The target was a helix-turn-helix protein from Spirosomataceae, and the sequence used may represent a single domain of it.

Target sequence: MKSKKDLIVDAQPVKEKSVIKLIVEGEEGSLWGRVEYENNLIVDEADSIEQLQKQMRQLLSDFHDLDSKSYEFVIEFDLTAFFIEFDFLKMTKIAELSGLNGSLVRQYATGKKHPSAKQAEKIENAVKQLAQQLSNVHIYAR

The starting binder was a 64-residue miniprotein: RKFYFKRNPPLLNQPLSRELRELLREMARELLEAQKIKDPEESEKRIQQIIEYYNKKIEEVLSQ

Backbone model:
């Protein structure tokens, strides 16, 4: 019988995974992803980030023989894609947390305007602050 | 198209139109099907046909 100690010894250390940038842009309710890998541009469309990642992993496997376990995506959203994926977030509340005007954030969400790098950072920080607040929530079942 | 959540150099210094994105997606799908052809000579012939066709279409889109 294999001891607990043997199982620990047999565990391979987790190799450092490579990181692949997945750029996601929203248009008309769809998410468009692209990956540049070894000078090839791979593009696909999906209705959710979960499905888009699945499709992109399959394409990287099919074209480059890239093992899905050898990498993680770093996902970058434009604001249109962000609000398509996270459609349950109120834009006015995100704007408030970001210190930005709600009408301006709506223009970013529809693609009518594009934020500066500084404005995008404010929105990202607000989203991260919200995630921290949500992680501290406890629900009482009465 | 410019990405604001993380600074990203313009992809190939050219924005991707909807038409270009759709062509690239179609090309990938066709190439995957051609790779499944069991006869290696037939597979390679089909792959070259797909590449020639889509390179021409992409060039037309980029020249607009």
């Amino acid at each position: 019988m294999k001891s607990k100690k043997d199982l620990i010894v047999d565990a391979q250390p987790v190799k450092e995974k490579s990181v692949i940038k997945l750029i996601v842009e929203g248009e008309e309710g769809s998410l468009w992803g692209r990956v540049e890998y070894e000078n090839n541009l791979i593009v696909d469309e999906a209705d959710s980030i979960e499905q888009l990642q699945k499709q992109m992993r399959q394409l990287l496997s099919d074209f480059h023989d890239l093992d899905s376990k050898s990498y993680e995506f770093v996902i970058e959203f434009d604001l249109t894609a962000f609000f398509i994926e996270f459609d349950f977030l109120k834009m006015t509340k995100i704007a408030e947390l970001s210190g930005l005007n709600g009408s301006l954030v709506r223009q970013y969400a529809t693609g009518k305007k594009h934020p500066s790098a500084k404005q995008a950072e404010k929105i990202e920080n607000a989203v991260k602050q919200l995630a921290q607040q949500l992680s501290n929530v406890h629900i009482y079942a009465r | 198209r410019k990405f604001y959540f993380k600074r990203n150099p313009p992809l190939l210094n050219q924005p991707l139109s909807r038409e270009l994105r759709e062509l690239l997606r179609e090309m990938a799908r066709e190439l995957l099907e051609a790779q499944k052809i069991k006869d290696p000579e037939e597979s390679e012939k089909r792959i070259q046909q797909i590449i020639e066709y889509y390179n021409k279409k992409i060039e037309e889109v980029l020249s607009q």

The target site lay mainly on strands, with hydrophobic residues (Trp32, Leu41, Val43) among charged ones (Glu25, Glu27, Arg34, Asp44, Glu45), and extended to a helix bearing Asp62 and Phe63. The binder faced it with a long N-terminal loop and the first of two helices. Nothing was measured experimentally; all structures and binding effects were computed. Each candidate carried substitutions in the best binder so far, termed the parent.

Once phenylalanine 5 to tyrosine was introduced in the loop, binding was expected to increase, and this candidate became the parent. Phe5 had made no stable contact, whereas Tyr5 grazed the target's Asn39 and Asn40. The added hydroxyl may have suited these polar neighbours, although the contact was faint. Binder Leu11 also gained a backbone hydrogen bond to target Arg34, while binder Arg25 lost packing against target Glu45.

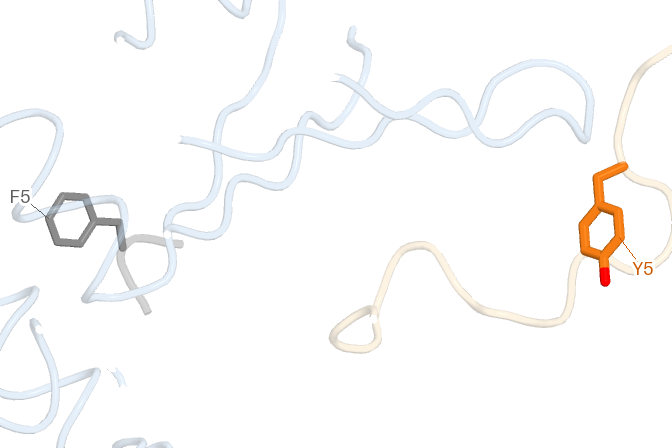
Phenylalanine 5 to tyrosine, with the old side chain in gray and the new in orange; target residues, blue in other close-ups, are too distant to appear. Only one of the repeated predictions is pictured each time, with dashes for its possible hydrogen bonds; the text counts only contacts that most of the models share.

Leucine 11 to valine in the loop, with leucine 32 to glycine in the first helix, was predicted to be detrimental to binding. No reliable pose emerged. Leu11 had rested on the target's Leu41, and Leu32 on its Asp62 and Phe63. Shortening both side chains probably removed hydrophobic contact, and glycine may also have weakened the helix.

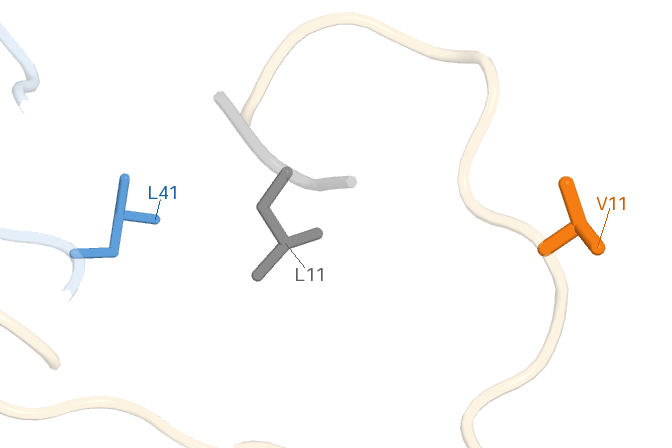
Leucine 11 to valine, overlaid on the parent's pose beside target Leu41.

With phenylalanine 3 to methionine and leucine 16 to tryptophan, both in the loop, the modelled complex seemed more loosely bound. Phe3 had only brushed target Asn40, while Leu16 had lain against target Arg34. The candidate could not be placed with confidence, so no new contacts were available to explain the decline.

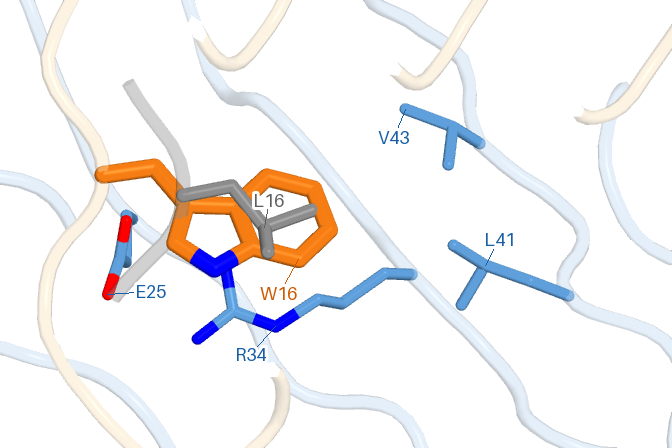
Leucine 16 to tryptophan, with target Glu25, Arg34, Leu41 and Val43.

After the loop substitutions tyrosine 4 to proline and asparagine 13 to glycine, binding was expected to stay level with the parent, which was retained. Tyr4 had contacted the target's Asn39 and Asn40, and Asn13 had hydrogen-bonded to its Lys21. The replacements merely skimmed target Phe63 and Arg34, respectively, suggesting that the original contacts were dispensable in this parent.

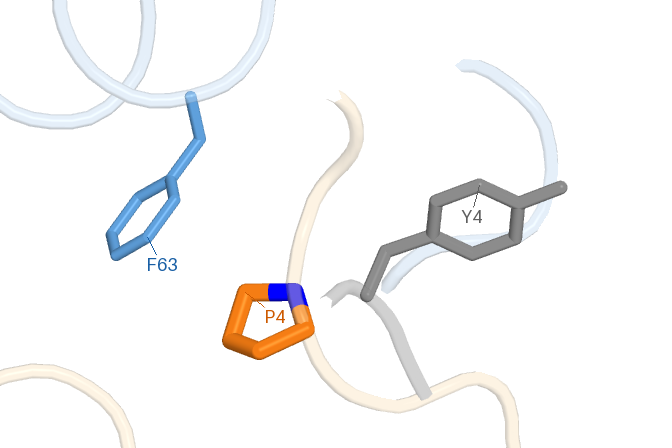
Tyrosine 4 to proline, with target Phe63.

Glutamate 22 to isoleucine and glutamine 35 to methionine, both in the first helix, were together predicted to be strongly beneficial, and both were carried forward. Position 22 remained marginal to target Trp32. Gln35 had scarcely reached the target's Asp62 and Phe63, whereas Met35 packed against Phe63, a good partner for a flexible nonpolar side chain. Binder Arg21 also gained a salt bridge to target Glu25. Neither substitution was tested alone.

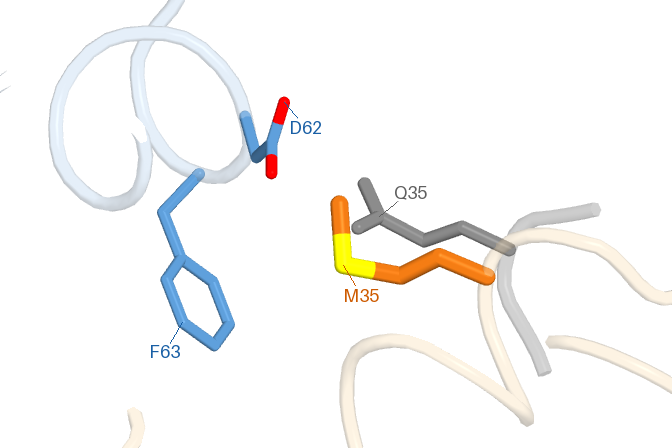
Glutamine 35 to methionine, with target Asp62 and Phe63.

With arginine 25 to asparagine and alanine 28 to glutamate in the first helix, the predicted complex seemed less tightly bound. Arg25 had lain on the target's Trp32 and paired with its Glu45; the shorter, neutral asparagine kept neither contact. Glu28 packed against target Ile42, Val43 and Phe63 and hydrogen-bonded to the Val43 backbone, but placing a charge among nonpolar residues may have been costly.

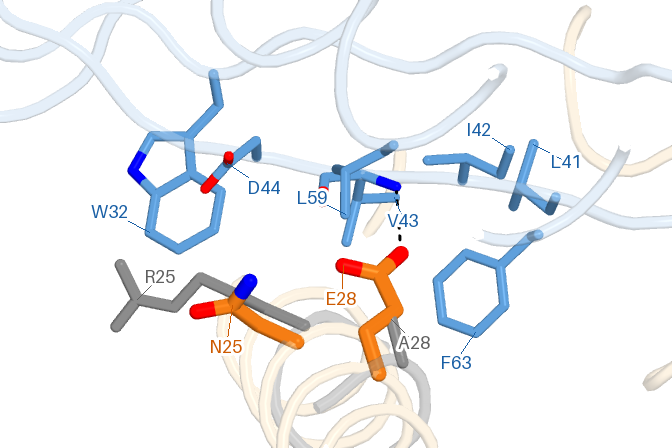
Arginine 25 to asparagine and alanine 28 to glutamate, with target residues including Trp32, Val43 and Phe63.

When leucine 24 to phenylalanine and alanine 28 to proline were made in the same helix, expected binding was about unchanged, and neither was kept. Like leucine, Phe24 covered the target's Leu41 and Val43. Pro28 preserved the contact with target Phe63 and added Leu59, while binder Arg21 lost its salt bridge to target Glu25. This patch apparently tolerated other nonpolar shapes.

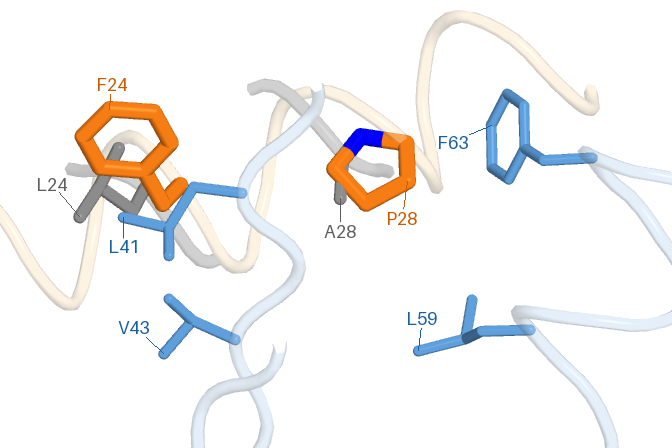
Leucine 24 to phenylalanine and alanine 28 to proline, with target Leu41, Val43, Leu59 and Phe63.

Leucine 16 to phenylalanine in the loop, with arginine 25 to isoleucine in the first helix, was likely to be highly detrimental to binding. Phe16 contacted the target's Arg34 and Leu41 but lacked the backbone hydrogen bond that Leu16 had made to its Glu25. Ile25 packed against target Trp32, Val43 and Asp44 but could not pair with Glu45. The added nonpolar contact apparently did not replace these polar interactions.

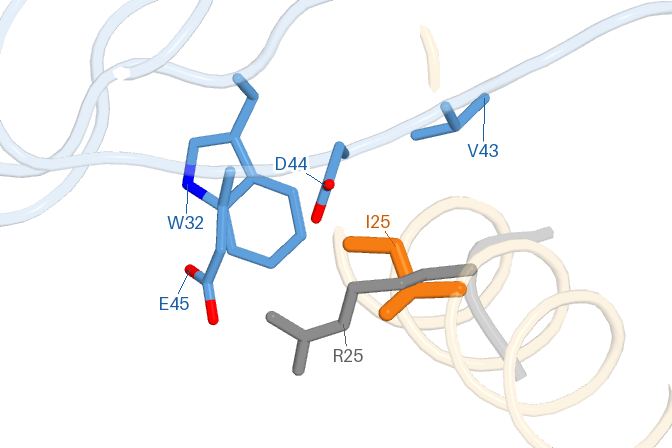
Arginine 25 to isoleucine, with target Trp32, Val43, Asp44 and Glu45.

With leucine 12 to tyrosine in the loop, the modelled complex seemed just as tightly bound, and the parent stood. Leu12 had nestled among the target's Ile23, Arg34, Val35, Glu36 and Leu41, with a backbone hydrogen bond to Arg34. Tyr12 kept all of this and also reached target Lys21, hydrogen-bonding to its backbone. The position therefore had room for a ring, without evident benefit.

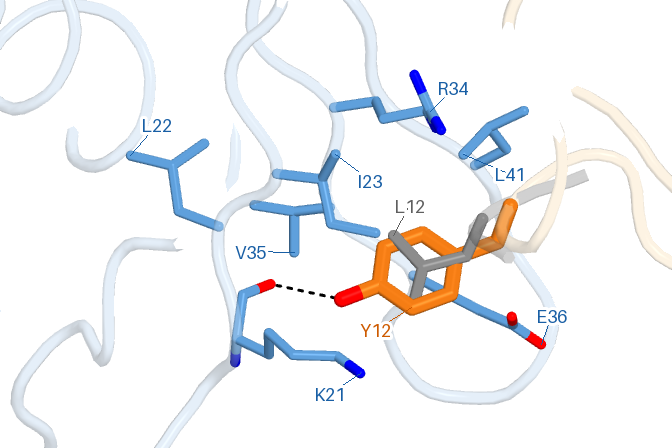
Leucine 12 to tyrosine, with target residues including Lys21, Ile23, Arg34 and Leu41.

Once leucine 16 to aspartate in the loop was combined with arginine 25 to phenylalanine in the first helix, binding was expected to fall sharply. No dependable pose was obtained. The pair removed the leucine that lay on target Arg34 and the cation that paired with target Glu45. It also added negative charge near an acidic surface, which may have contributed.

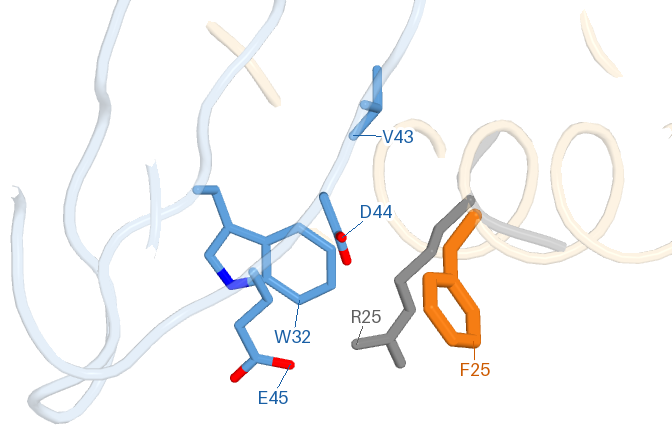
Arginine 25 to phenylalanine, overlaid on the parent's pose with target Trp32, Val43, Asp44 and Glu45.

Arginine 21 to proline in the first helix, with glutamine 48 to glutamate in the second, was predicted to be very unfavorable for binding. Arg21 had bridged the target's Glu25 and Glu27 and leaned on its Trp32. Pro21 made no lasting contact, the pose shifted, and binder Leu12 lost part of its hold. Position 48 stayed off the interface, so lost charge pairing and helix distortion at position 21 were the likelier causes.

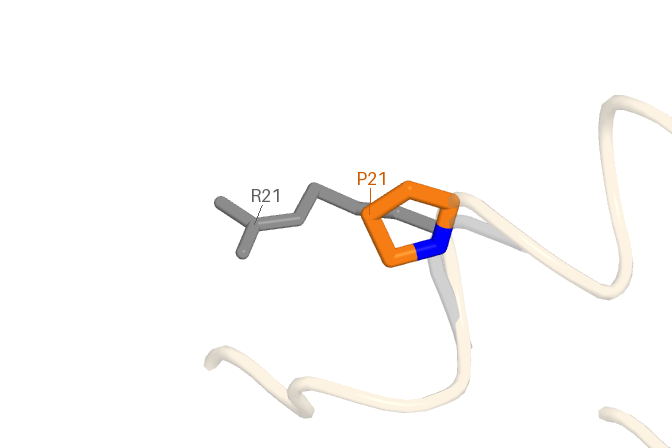
Arginine 21 to proline, with no target residue near enough to be drawn.

With leucine 24 to lysine and arginine 29 to methionine in the first helix, the predicted complex seemed much more loosely bound. The binder adopted a different pose. Lys24 paired with target Glu36 instead of covering Leu41 and Val43, and Met29 met target Trp32 where Arg29 had paired with Asp44. A charge at position 24 was probably ill suited to the original hydrophobic patch.

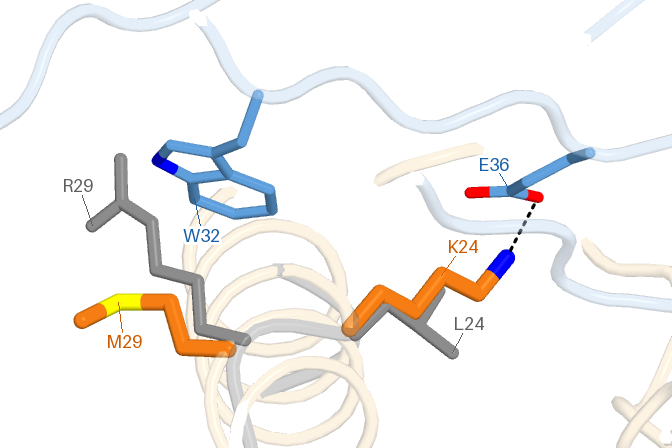
Leucine 24 to lysine and arginine 29 to methionine, with target Trp32 and Glu36.

After arginine 21 to lysine and arginine 25 to proline in the first helix, binding was expected to decrease greatly. Binder Lys21 kept the contacts with target Glu27 and Trp32 but not Glu25. Pro25 hardly reached the target's Trp32 and Val43 and gave up the Glu45 salt bridge. Lacking a backbone amide hydrogen, it may also have disturbed the helix.

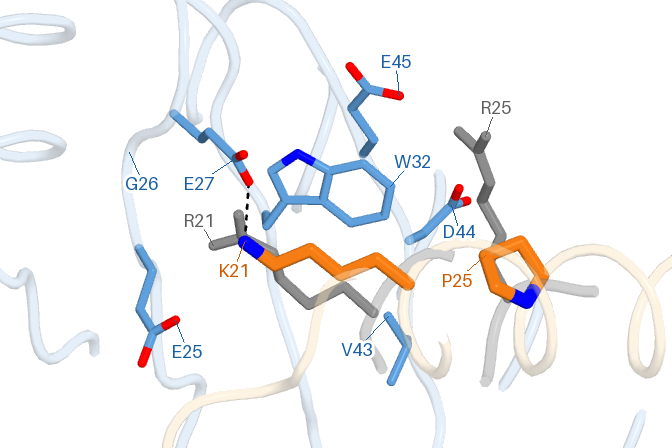
Arginine 21 to lysine and arginine 25 to proline, with target residues including Glu25, Glu27, Trp32 and Glu45.

Tyrosine 4 to asparagine in the loop, with arginine 21 to lysine in the first helix, was likely to benefit binding, and the candidate became the parent. Tyr4 had rested on the target's Asn40 and Leu41; Asn4 hydrogen-bonded to the Leu41 backbone. Binder Lys21 paired with target Glu25 and Glu27 and still lay on Trp32, while binder Arg25 gained a salt bridge to target Asp44. Lysine was thus acceptable here, pointing to Pro25 as the preceding candidate's main liability.

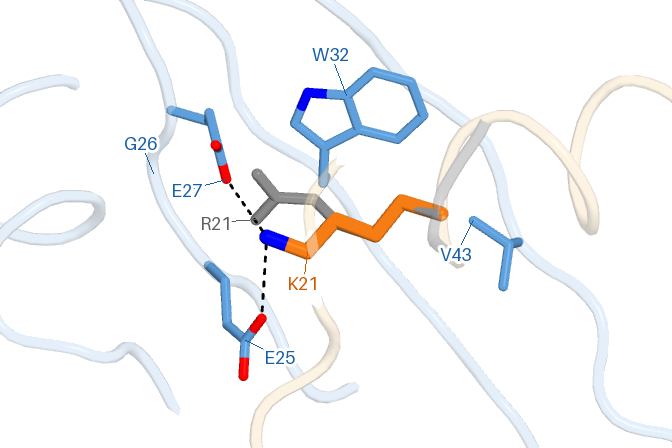
Arginine 21 to lysine, with target residues including Glu25, Glu27 and Trp32.

With proline 10 to isoleucine in the loop and tyrosine 53 to lysine in the second helix, the modelled complex seemed looser. Pro10 had only grazed target Glu36, and neither replacement made steady contact. However, binder Arg1, Asn4 and Leu11 lost interactions with the target's Asn40 and Leu41. The effect may have been indirect, through loop rigidity or the binder's own fold.

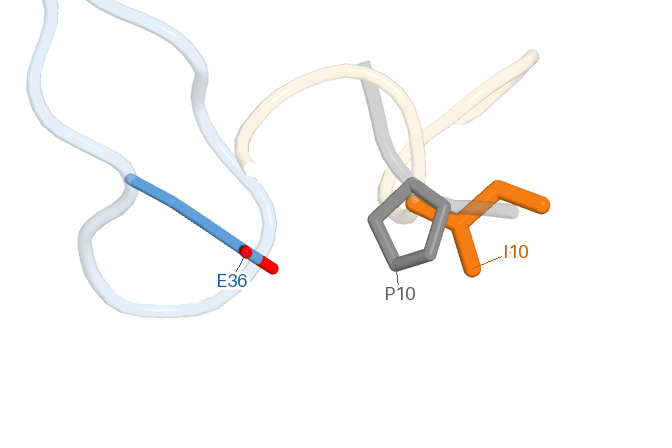
Proline 10 to isoleucine, with target Glu36.

Once phenylalanine 3 to methionine in the loop was paired with leucine 32 to proline in the first helix, binding was expected to decline. In this parent, Phe3 contacted the target's Asn40 and Phe63; Met3 engaged neither, and neighbouring loop hydrogen bonds were lost. Pro32 still met target Asp62 and Phe63, although it may have strained the helix.

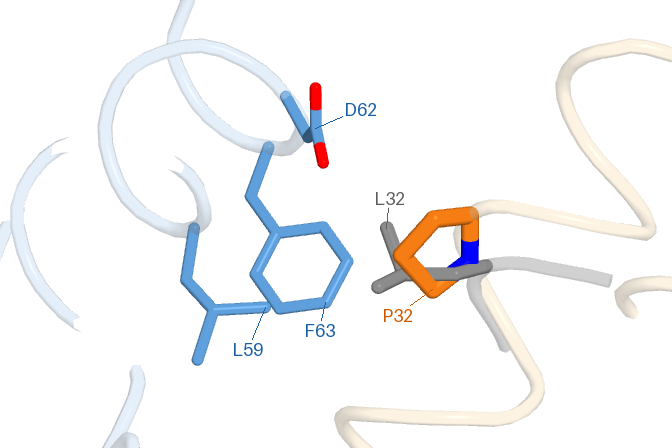
Leucine 32 to proline, with target Leu59, Asp62 and Phe63.

Lysine 6 to glutamine in the loop, with glutamine 48 to glutamate in the second helix, was predicted to be beneficial, and both were carried forward. Lys6 had hydrogen-bonded to target Asn39, whereas Gln6 bonded to Asn40 and to the Leu41 backbone. Binder Tyr5 now engaged target Asn40 and Phe63, while Arg1, Phe3 and Asn4 each gave up contact. Glu48 remained off the interface, so the rearranged loop was the more plausible source of the gain.

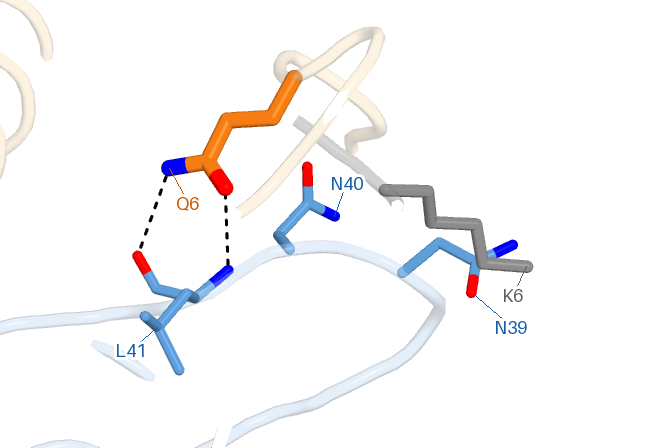
Lysine 6 to glutamine, with target Asn39, Asn40 and Leu41.

With tyrosine 5 to valine in the loop and leucine 24 to glutamate in the first helix, the predicted complex seemed far more loosely bound. The pose changed. Val5 formed a backbone hydrogen bond with target Leu41 but lost the tyrosine's contacts with Asn40 and Phe63. Glu24 left target Val43 and only brushed Glu36 and Leu41, again suggesting that charge was poorly tolerated at position 24.

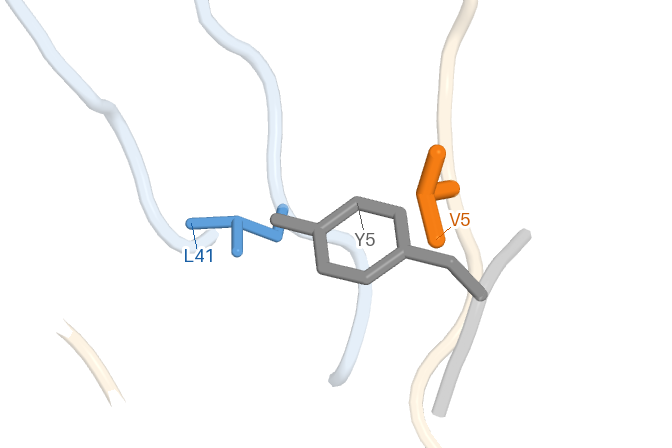
Tyrosine 5 to valine, with target Leu41.

The best design overall carried Asn4, Tyr5, Gln6, Lys21, Ile22, Met35 and Glu48. It had a confidently modelled interface and was predicted to bind far better than the starting binder.

Final sequence: RKFNYQRNPPLLNQPLSRELKILLREMARELLEAMKIKDPEESEKRIEQIIEYYNKKIEEVLSQ

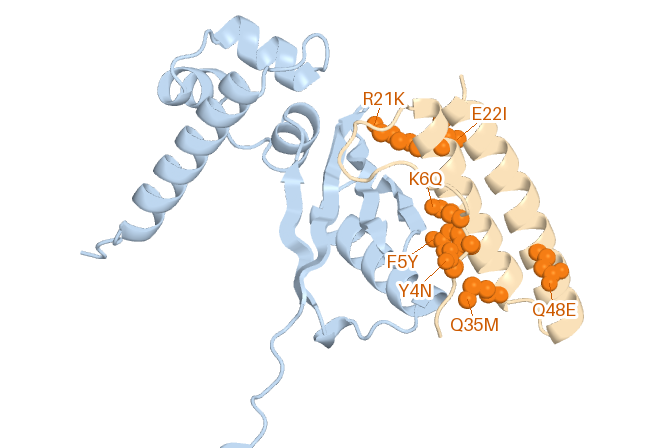
The final complex, with the target in pale blue, the binder in pale orange and side chains differing from the start as orange spheres.

Overall, the predictions favored a first helix presenting both cations and nonpolar side chains. Binder position 21 suited lysine or arginine, and position 25 arginine, whose long chains lay on the target's Trp32 while their charges reached its Glu25, Glu27 and Glu45. Nonpolar residues suited position 24, over target Val43, and positions 28, 31, 32 and 35, around target Phe63. In the binder loop, the predictions favored Phe3 and Tyr5 against target Phe63, Gln6 bonding to target Asn40 and Leu41, leucine or tyrosine at position 12, and Leu16 against target Arg34.

They disfavored charge at binder positions 24 and 28, loss of the cation at 21 or 25, replacement of Phe3, Pro10 or Leu16, and glycine or proline at 32. Because most substitutions were made in pairs, these individual preferences remained inferences.